The target is a short chain dehydrogenase. Its site for this minibinder consists of an exposed beta strand and the helices and loops on either side.

Target sequence: MKKQGNGGSIINVSSVNGIMAIPTIANYNASKGGINNLTRSMSLALAPYNIRVNAVAPGSILTDVLKSVVSNKEAMEKVLSRTPMLRAGEPIEIGNVVKFFASEDASYITGQILYVDGGRMALNYTVPVPEEVLSSLE

Starting binder: GNFFDADSLELILARRKDDDDDDDRFVAVLVTGDDFFSADAVLAALSDDDKLRDAKIFRVKNMSEMLDILAKYSDDDEFPVPPFPDR

Folding the sequences together gives this model.
Amino acid sequence: MKKQGNGGSIINVSSVNGIMAIPTIANYNASKGGINNLTRSMSLALAPYNIRVNAVAPGSILTDVLKSVVSNKEAMEKVLSRTPMLRAGEPIEIGNVVKFFASEDASYITGQILYVDGGRMALNYTVPVPEEVLSSLE
Amino acid sequence: GNFFDADSLELILARRKDDDDDDDRFVAVLVTGDDFFSADAVLAALSDDDKLRDAKIFRVKNMSEMLDILAKYSDDDEFPVPPFPDR
């Protein structure tokens, strides 16, 4: 019988680029792919201790870094054309998923990678980005 | 760059107490510094839950240091050390 403990929840922050790739950030792609499989490995090793291990994998999140990379309308249009919800996520929207994984509402969830990406991973090609959406970003 | 940048790892560690449980549960969140998503936003979301306490942010230089902190915080001498890649 396994030693009883308090248990817990470990949440790793991954990325859509843990399974998708951008050619100019190979080390980032590799590290996030590694985090995905680390999540699975840790979940198996820690399950006997009542410790769950999951990952949140964000798409495009509206941070100062993202703003500096997509500094113009054309660059942001490219980002939104891959985001069916037609906006970047807010950091708190990722934090709320972390809170869910930490909670007892997730008590039977372990070893999972959850993509929080405004629909990016479900999308094969692109979606149209209306001009009114692009105008609202100025 | 390295697979994991030593200065870019942040660990958020907190205790969670459920209403019907005398024992605390831990919550740990591993964030890399190159995620465009800061540990502060995660901590803000977690602090909205009145069942969380003793939340702390650690900047760690590698996975070995992270596991050492988790082992001490868990108070569990059988806490397994997962296989992590070295720098």
């Amino acid at each position: 019988m396994k030693k009883q403990g308090n248990g817990g929840s470990i949440i790793n922050v991954s990325s859509v680029n843990g399974i998708m790739a951008i050619p100019t950030i190979a080390n980032y792609n590799a590290s996030k792919g590694g985090i995905n499989n680390l999540t699975r490995s840790m979940s198996l090793a820690l399950a006997p201790y009542n410790i769950r291990v999951n990952a949140v994998a964000p798409g495009s999140i509206l941070t100062d870094v993202l703003k500096s990379v997509v500094s113009n309308k054309e660059a942001m249009e490219k980002v939104l054309s891959r985001t069916p919800m037609l906006r970047a996520g807010e950091p708190i929207e990722i934090g709320n998923v972390v809170k869910f994984f930490a909670s007892e509402d997730a008590s039977y969830i372990t070893g999972q990678i959850l993509y929080v990406d405004g629909g990016r991973m479900a999308l094969n090609y692109t979606v149209p980005v209306p001009e009114e959406v692009l105008s609202s970003l100025e | 760059g390295n697979f994991f940048d030593a200065d870019s790892l942040e660990l958020i560690l907190a205790r969670r107490k459920d209403d019907d449980d005398d024992d605390d549960r831990f919550v740990a969140v591993l964030v890399t510094g190159d995620d465009f998503f800061s540990a502060d936003a995660v901590l803000a979301a977690l602090s909205d839950d009145d069942k969380l306490r003793d939340a702390k942010i650690f900047r760690v230089k590698n996975m070995s240091e992270m596991l050492d902190i988790l082992a001490k915080y868990s108070d569990d001498d059988e806490f397994p050390v997962p296989p992590f890649p070295d720098r």

Every structure and binding effect described here was predicted by computation rather than measured.

In the starting model, the binder's second strand lay alongside the target's, with Phe26, Ala28 and Leu30 forming backbone hydrogen bonds to target Gly7, Ser9, Ile11 and Val13. Binder Phe37 and the first helix covered the target helix that includes Pro91 and Lys99.

With R16Y, affinity for the target was predicted to increase. The arginine, in the binder's first strand, had rested against target Ser103, while tyrosine reached Ala102 as well. An aromatic ring probably covers these small residues better than a flexible, charged chain. This became the best design so far.

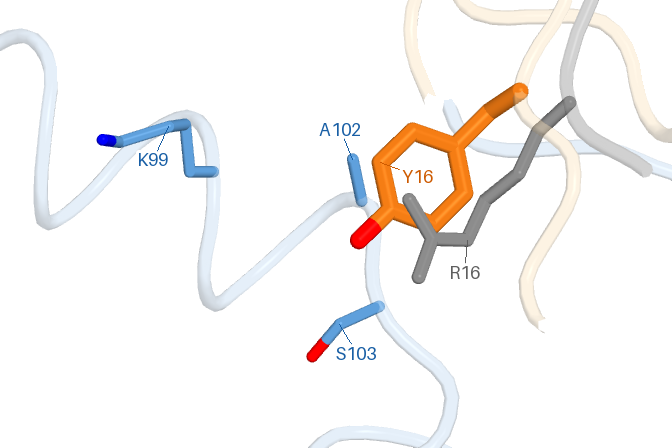
R16Y beside target Lys99, Ala102 and Ser103, with the old side chain gray, the new one orange and target residues blue. The close-ups each come from a single predicted structure, whose polar contacts are dashed; the text counts only contacts that most of the models share.

Against the target, F3L+V27E+F37Y+P85F made for a far worse predicted binder. The pose shifted, binder residue 37 left target Pro91 and Ile94 for Val13, and binder Phe26 lost its backbone bond to target Gly7. New packing between binder Phe85 and target Met42 did not compensate. Placing a charge beside target Ala102, as V27E did, may have been costly, but no single mutation can be blamed.

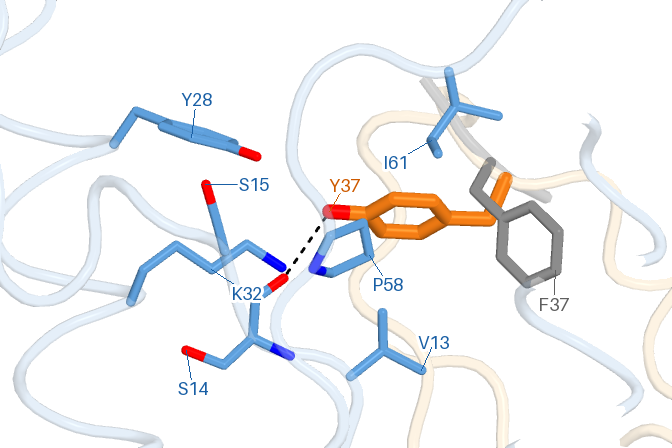
F37Y among target residues including Val13, Tyr28, Lys32 and Ile61.

The computed consequence of D35A+P83A was preserved binding, and the pair was not kept. Binder loop residue 35 gave up its salt bridge to target Lys32, while residue 83 had no lasting contact either way. The bridge therefore seemed dispensable.

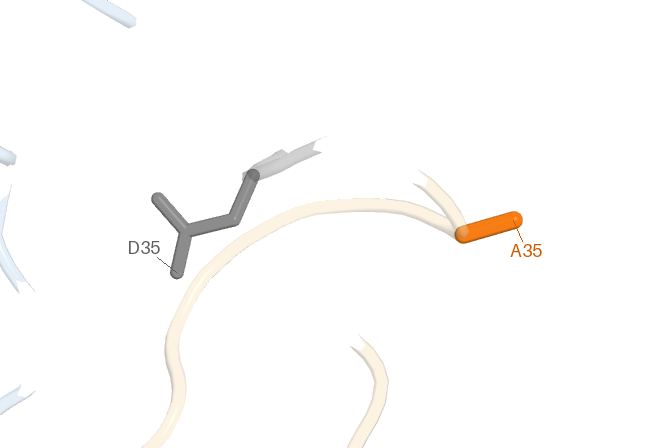
D35A, with the old binder laid onto the new pose.

There was reason to expect that V81T+F84W would make binding neither stronger nor weaker. In the binder's tail, Trp84 gained contact with target Leu46, while residue 81 remained unengaged. The extra packing apparently added little, and both mutations were dropped.

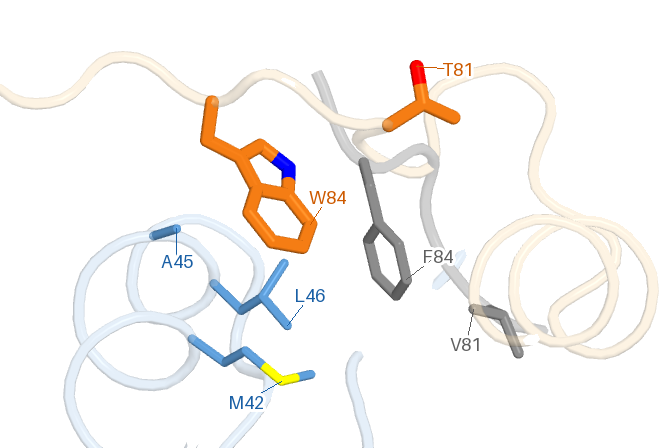
F84W and V81T with target Met42, Ala45 and Leu46, the old binder laid onto the new pose.

For F4M+V27H+A28I+T32D, the predicted verdict was detrimental. In a shifted pose, binder residue 4 lost target Ile35, and strand residue 28 lost its backbone bond to target Ile11. Binder His27 gained a hydrogen bond to target Ala102, and binder Asp32 formed a salt bridge with target Lys32, but the disturbed pairing and packing may have outweighed them.

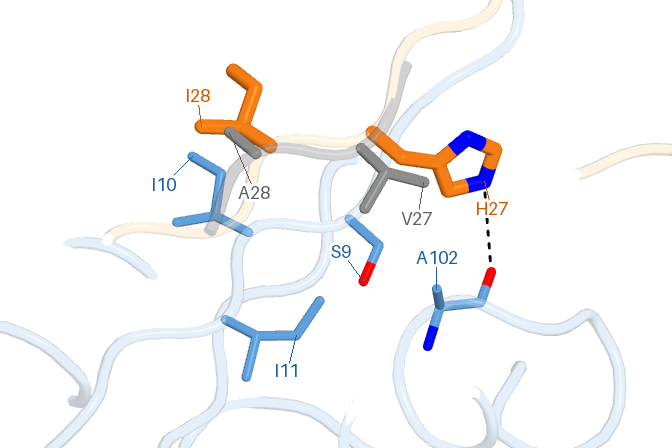
A28I and V27H with target Ser9, Ile10, Ile11 and Ala102.

Were F37I adopted, the model suggested, the target would be held about equally tightly. In the loop before the binder's first helix, isoleucine retained target Ile94 but not Pro91. An aromatic ring seemed unnecessary here. The best design so far still carried only R16Y.

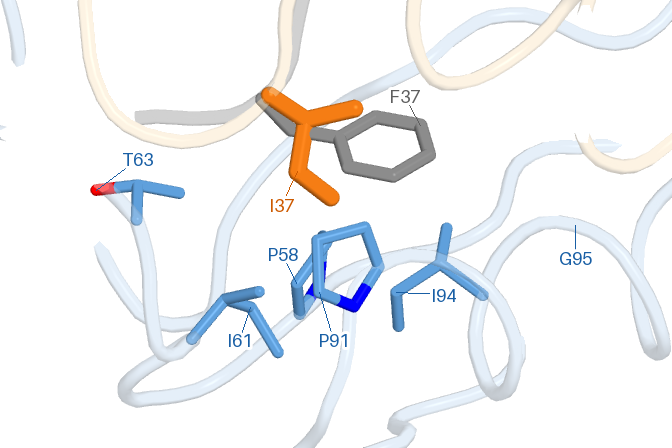
F37I with nearby target residues including Ile61, Pro91 and Ile94.

With F26L+F37I+A45I+P83A, affinity was expected to stay put, and the set was left behind. Binder Leu26 lost the ring's packing, including against target Ile10 and Ile51, but preserved the backbone bonds. Those bonds may matter more than the ring, or a new salt bridge from binder Asp49 to target Lys99 may have offset the loss.

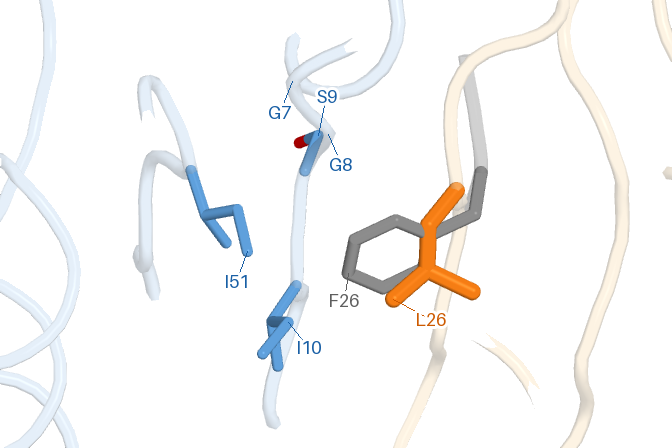
F26L with target Gly7, Gly8, Ser9, Ile10 and Ile51.

L30K+D49E made for a far worse binder in the prediction. Binder Leu30 had paired with target Ile11 and Val13 and leaned on Asn12, while binder Asp49 had touched target Lys99. The mutant could not be placed reliably, leaving no new contacts to interpret. Burying a lysine in the paired strand is a plausible cause, although it was not tested alone.

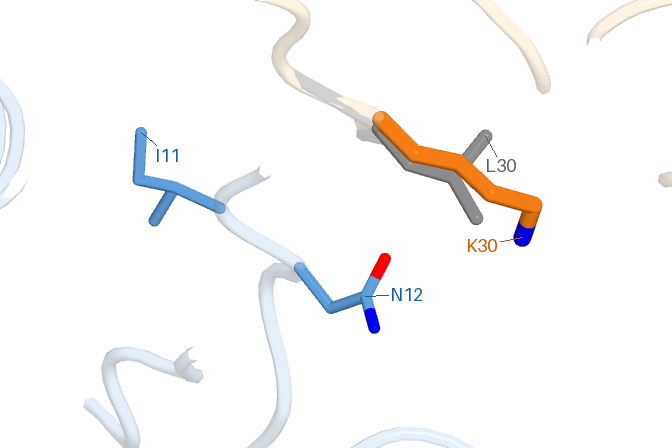
L30K with target Ile11 and Asn12.

The modelled consequence of G1L was essentially unchanged binding. The binder's first residue made no stable contact as either glycine or leucine, so the added side chain presumably had nothing to grip. It was not retained.

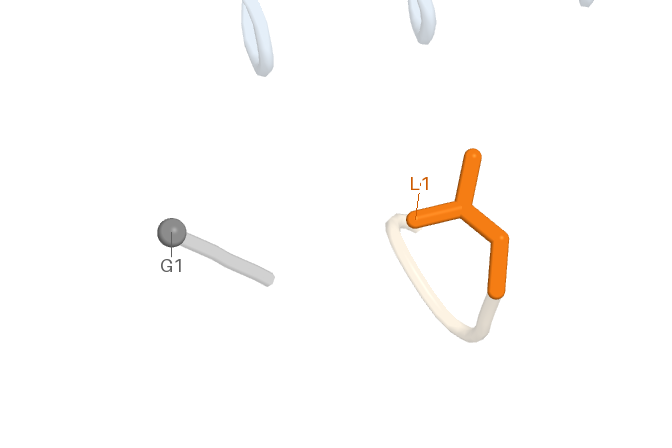
G1L, with the old binder superimposed on the new pose.

There was reason to expect stronger binding from F37I+V42L. Binder Ile37 lay against target Pro91 and Ile94, and Leu42, in the binder's first helix, reached Ile94 where valine had made no consistent contact. Since F37I alone had been neutral, the longer leucine probably supplied the gain, perhaps in cooperation with Ile37. Both joined R16Y in the best design so far.

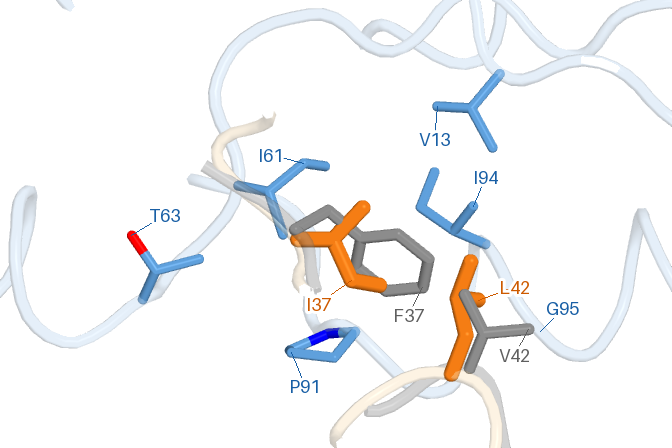
F37I and V42L with target residues including Val13, Pro91 and Ile94.

The computed verdict on F79L+R87Y was inconsequential, and neither mutation was kept. Binder residue 79 lost its packing against target Ile51, while the terminal residue stayed free. Again, a tail contact appeared to count for little.

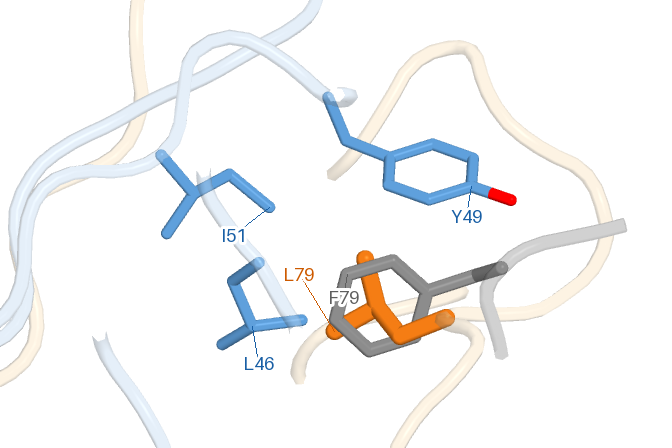
F79L with target Leu46, Tyr49 and Ile51.

Had D24Q been adopted, the predicted grip on the target would have been about the same. This binder loop residue only grazed target Asn6 in either form. Binder Asp18 no longer sat close to the similarly charged target Glu104, but that brought no evident benefit.

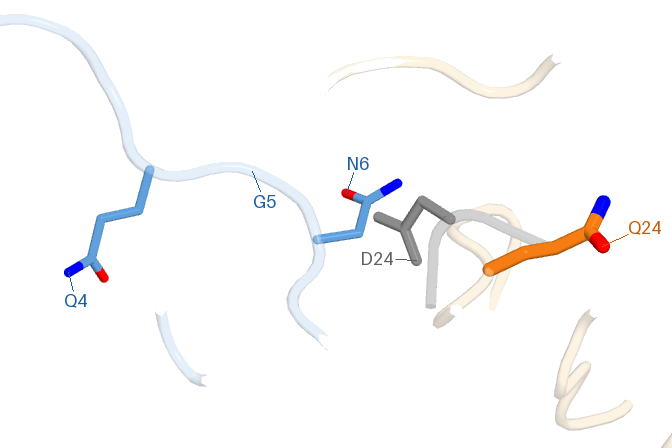
D24Q with target Gln4, Gly5 and Asn6.

In the case of F3E+R87H, predicted affinity held level, and the pair was set aside. Both positions lie near the binder's ends and had no persistent target contact before or after, which probably explains their tolerance of altered charge.

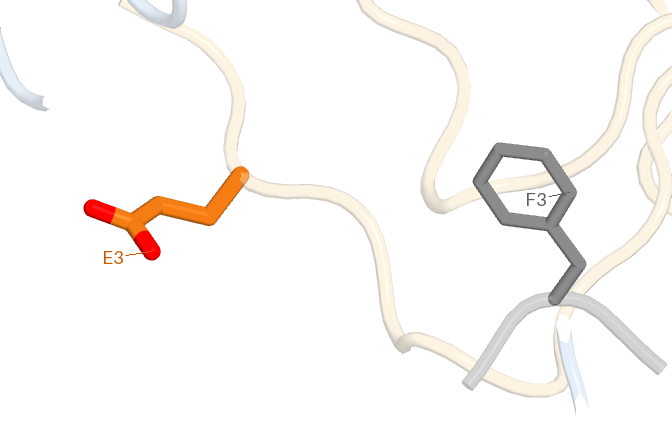
F3E, with the old binder overlaid on the new pose.

D24H+F26Q+V27L+F36T made for a worse modelled binder. Binder Gln26 lost the ring's packing and the backbone bond to target Gly7, although binder Thr36 gained a backbone bond to target Thr63. Leucine at binder position 26 had preserved strand pairing, so polar glutamine may suit the surface around target Ile10 and Ile51 less well. The accompanying mutations leave that uncertain.

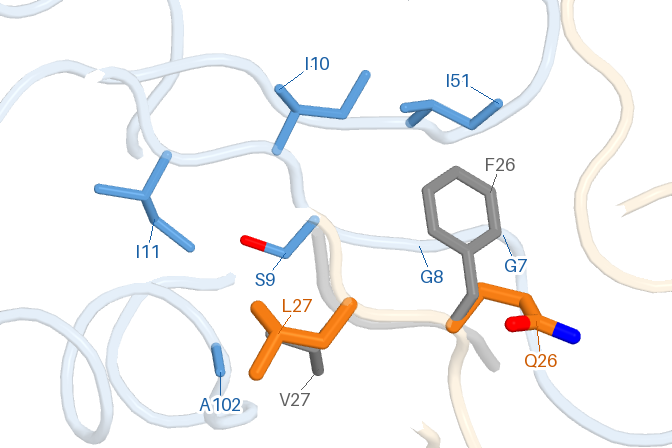
F26Q and V27L with target Gly7 through Ile11, Ile51 and Ala102.

The predicted consequence of D35A+A41E+A45L+L52F was strengthened binding. In the binder's first helix, Glu41 gained contact with target Pro91, and Leu45 covered both Pro91 and Ile92, though it lost a backbone bond to Lys99. In the following binder loop, Phe52 reached target Lys99 and Ala102, and Asp49 formed a salt bridge with that lysine. D35A again removed the bridge to target Lys32. Broader coverage of the target helix probably explains the gain, though no mutation was isolated. All four were carried forward.

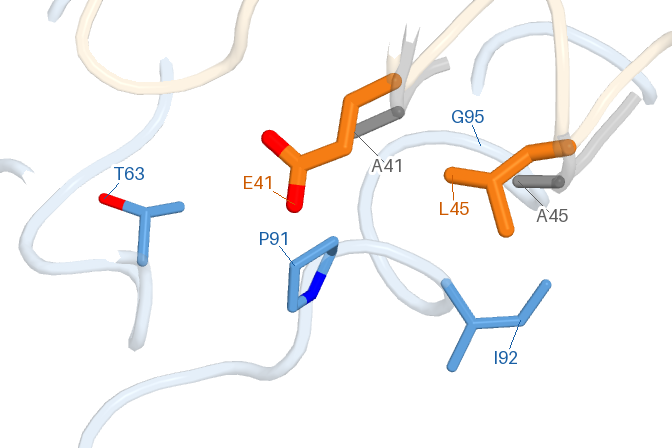
A45L and A41E with target Thr63, Pro91, Ile92 and Gly95.

There was reason to expect far weaker binding from Y16L+D34N+I37E+L42Y. Beforehand, binder Tyr16 had covered target Ala102 and Ser103, binder Asp34 had touched target Tyr28, and binder Ile37 and Leu42 had sat by target Ile94, the leucine by now only brushing it. No dependable pose emerged afterward, so contacts cannot settle the cause. Charge and bulk beside that hydrophobic patch are reasonable suspects.

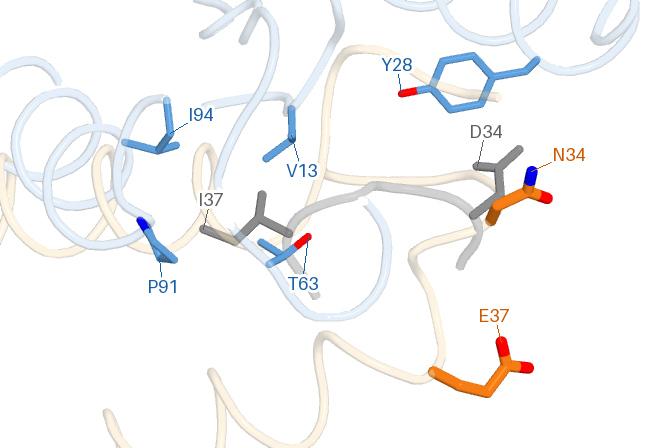
I37E and D34N laid onto the earlier design's pose, with target Val13, Tyr28, Thr63, Pro91 and Ile94.

The best design overall carried R16Y+D35A+F37I+A41E+V42L+A45L+L52F. It was predicted to bind far better than the starting design, with a confidently modelled interface.

Final binder: GNFFDADSLELILARYKDDDDDDDRFVAVLVTGDAFISADELLALLSDDDKFRDAKIFRVKNMSEMLDILAKYSDDDEFPVPPFPDR

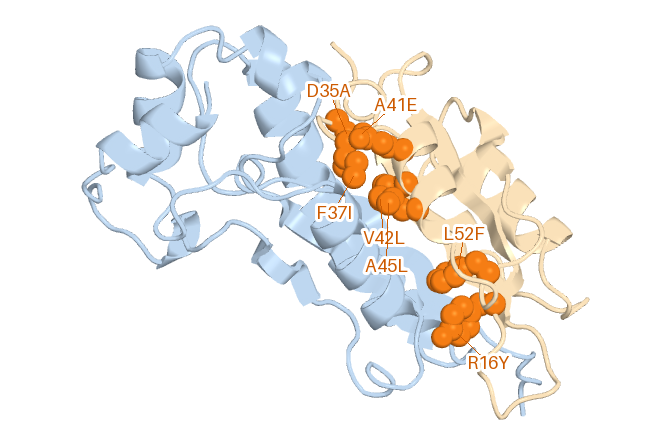
The whole final complex, with the target pale blue, the binder pale orange and side chains that differ from the start as orange spheres.

For this target, the predictions favor intact backbone pairing through binder positions 26, 28 and 30, with nonpolar side chains along that stretch: phenylalanine or perhaps leucine at 26, valine at 27, alanine at 28 and leucine at 30. They also favor broad coverage of the target from Pro91 to Ser103. On the binder, that means tyrosine at 16, isoleucine or phenylalanine at 37 and leucine at 42, with Glu41, Leu45 and Phe52 supported as a group and Asp49 facing the target's Lys99.

The binder's ends and its salt bridge from position 35 appear to matter little. The changes to avoid, all inferred from combined mutations, are polar or charged side chains at binder positions 26, 27, 30 and 37, extra bulk at 28, and tyrosine at 37 or 42.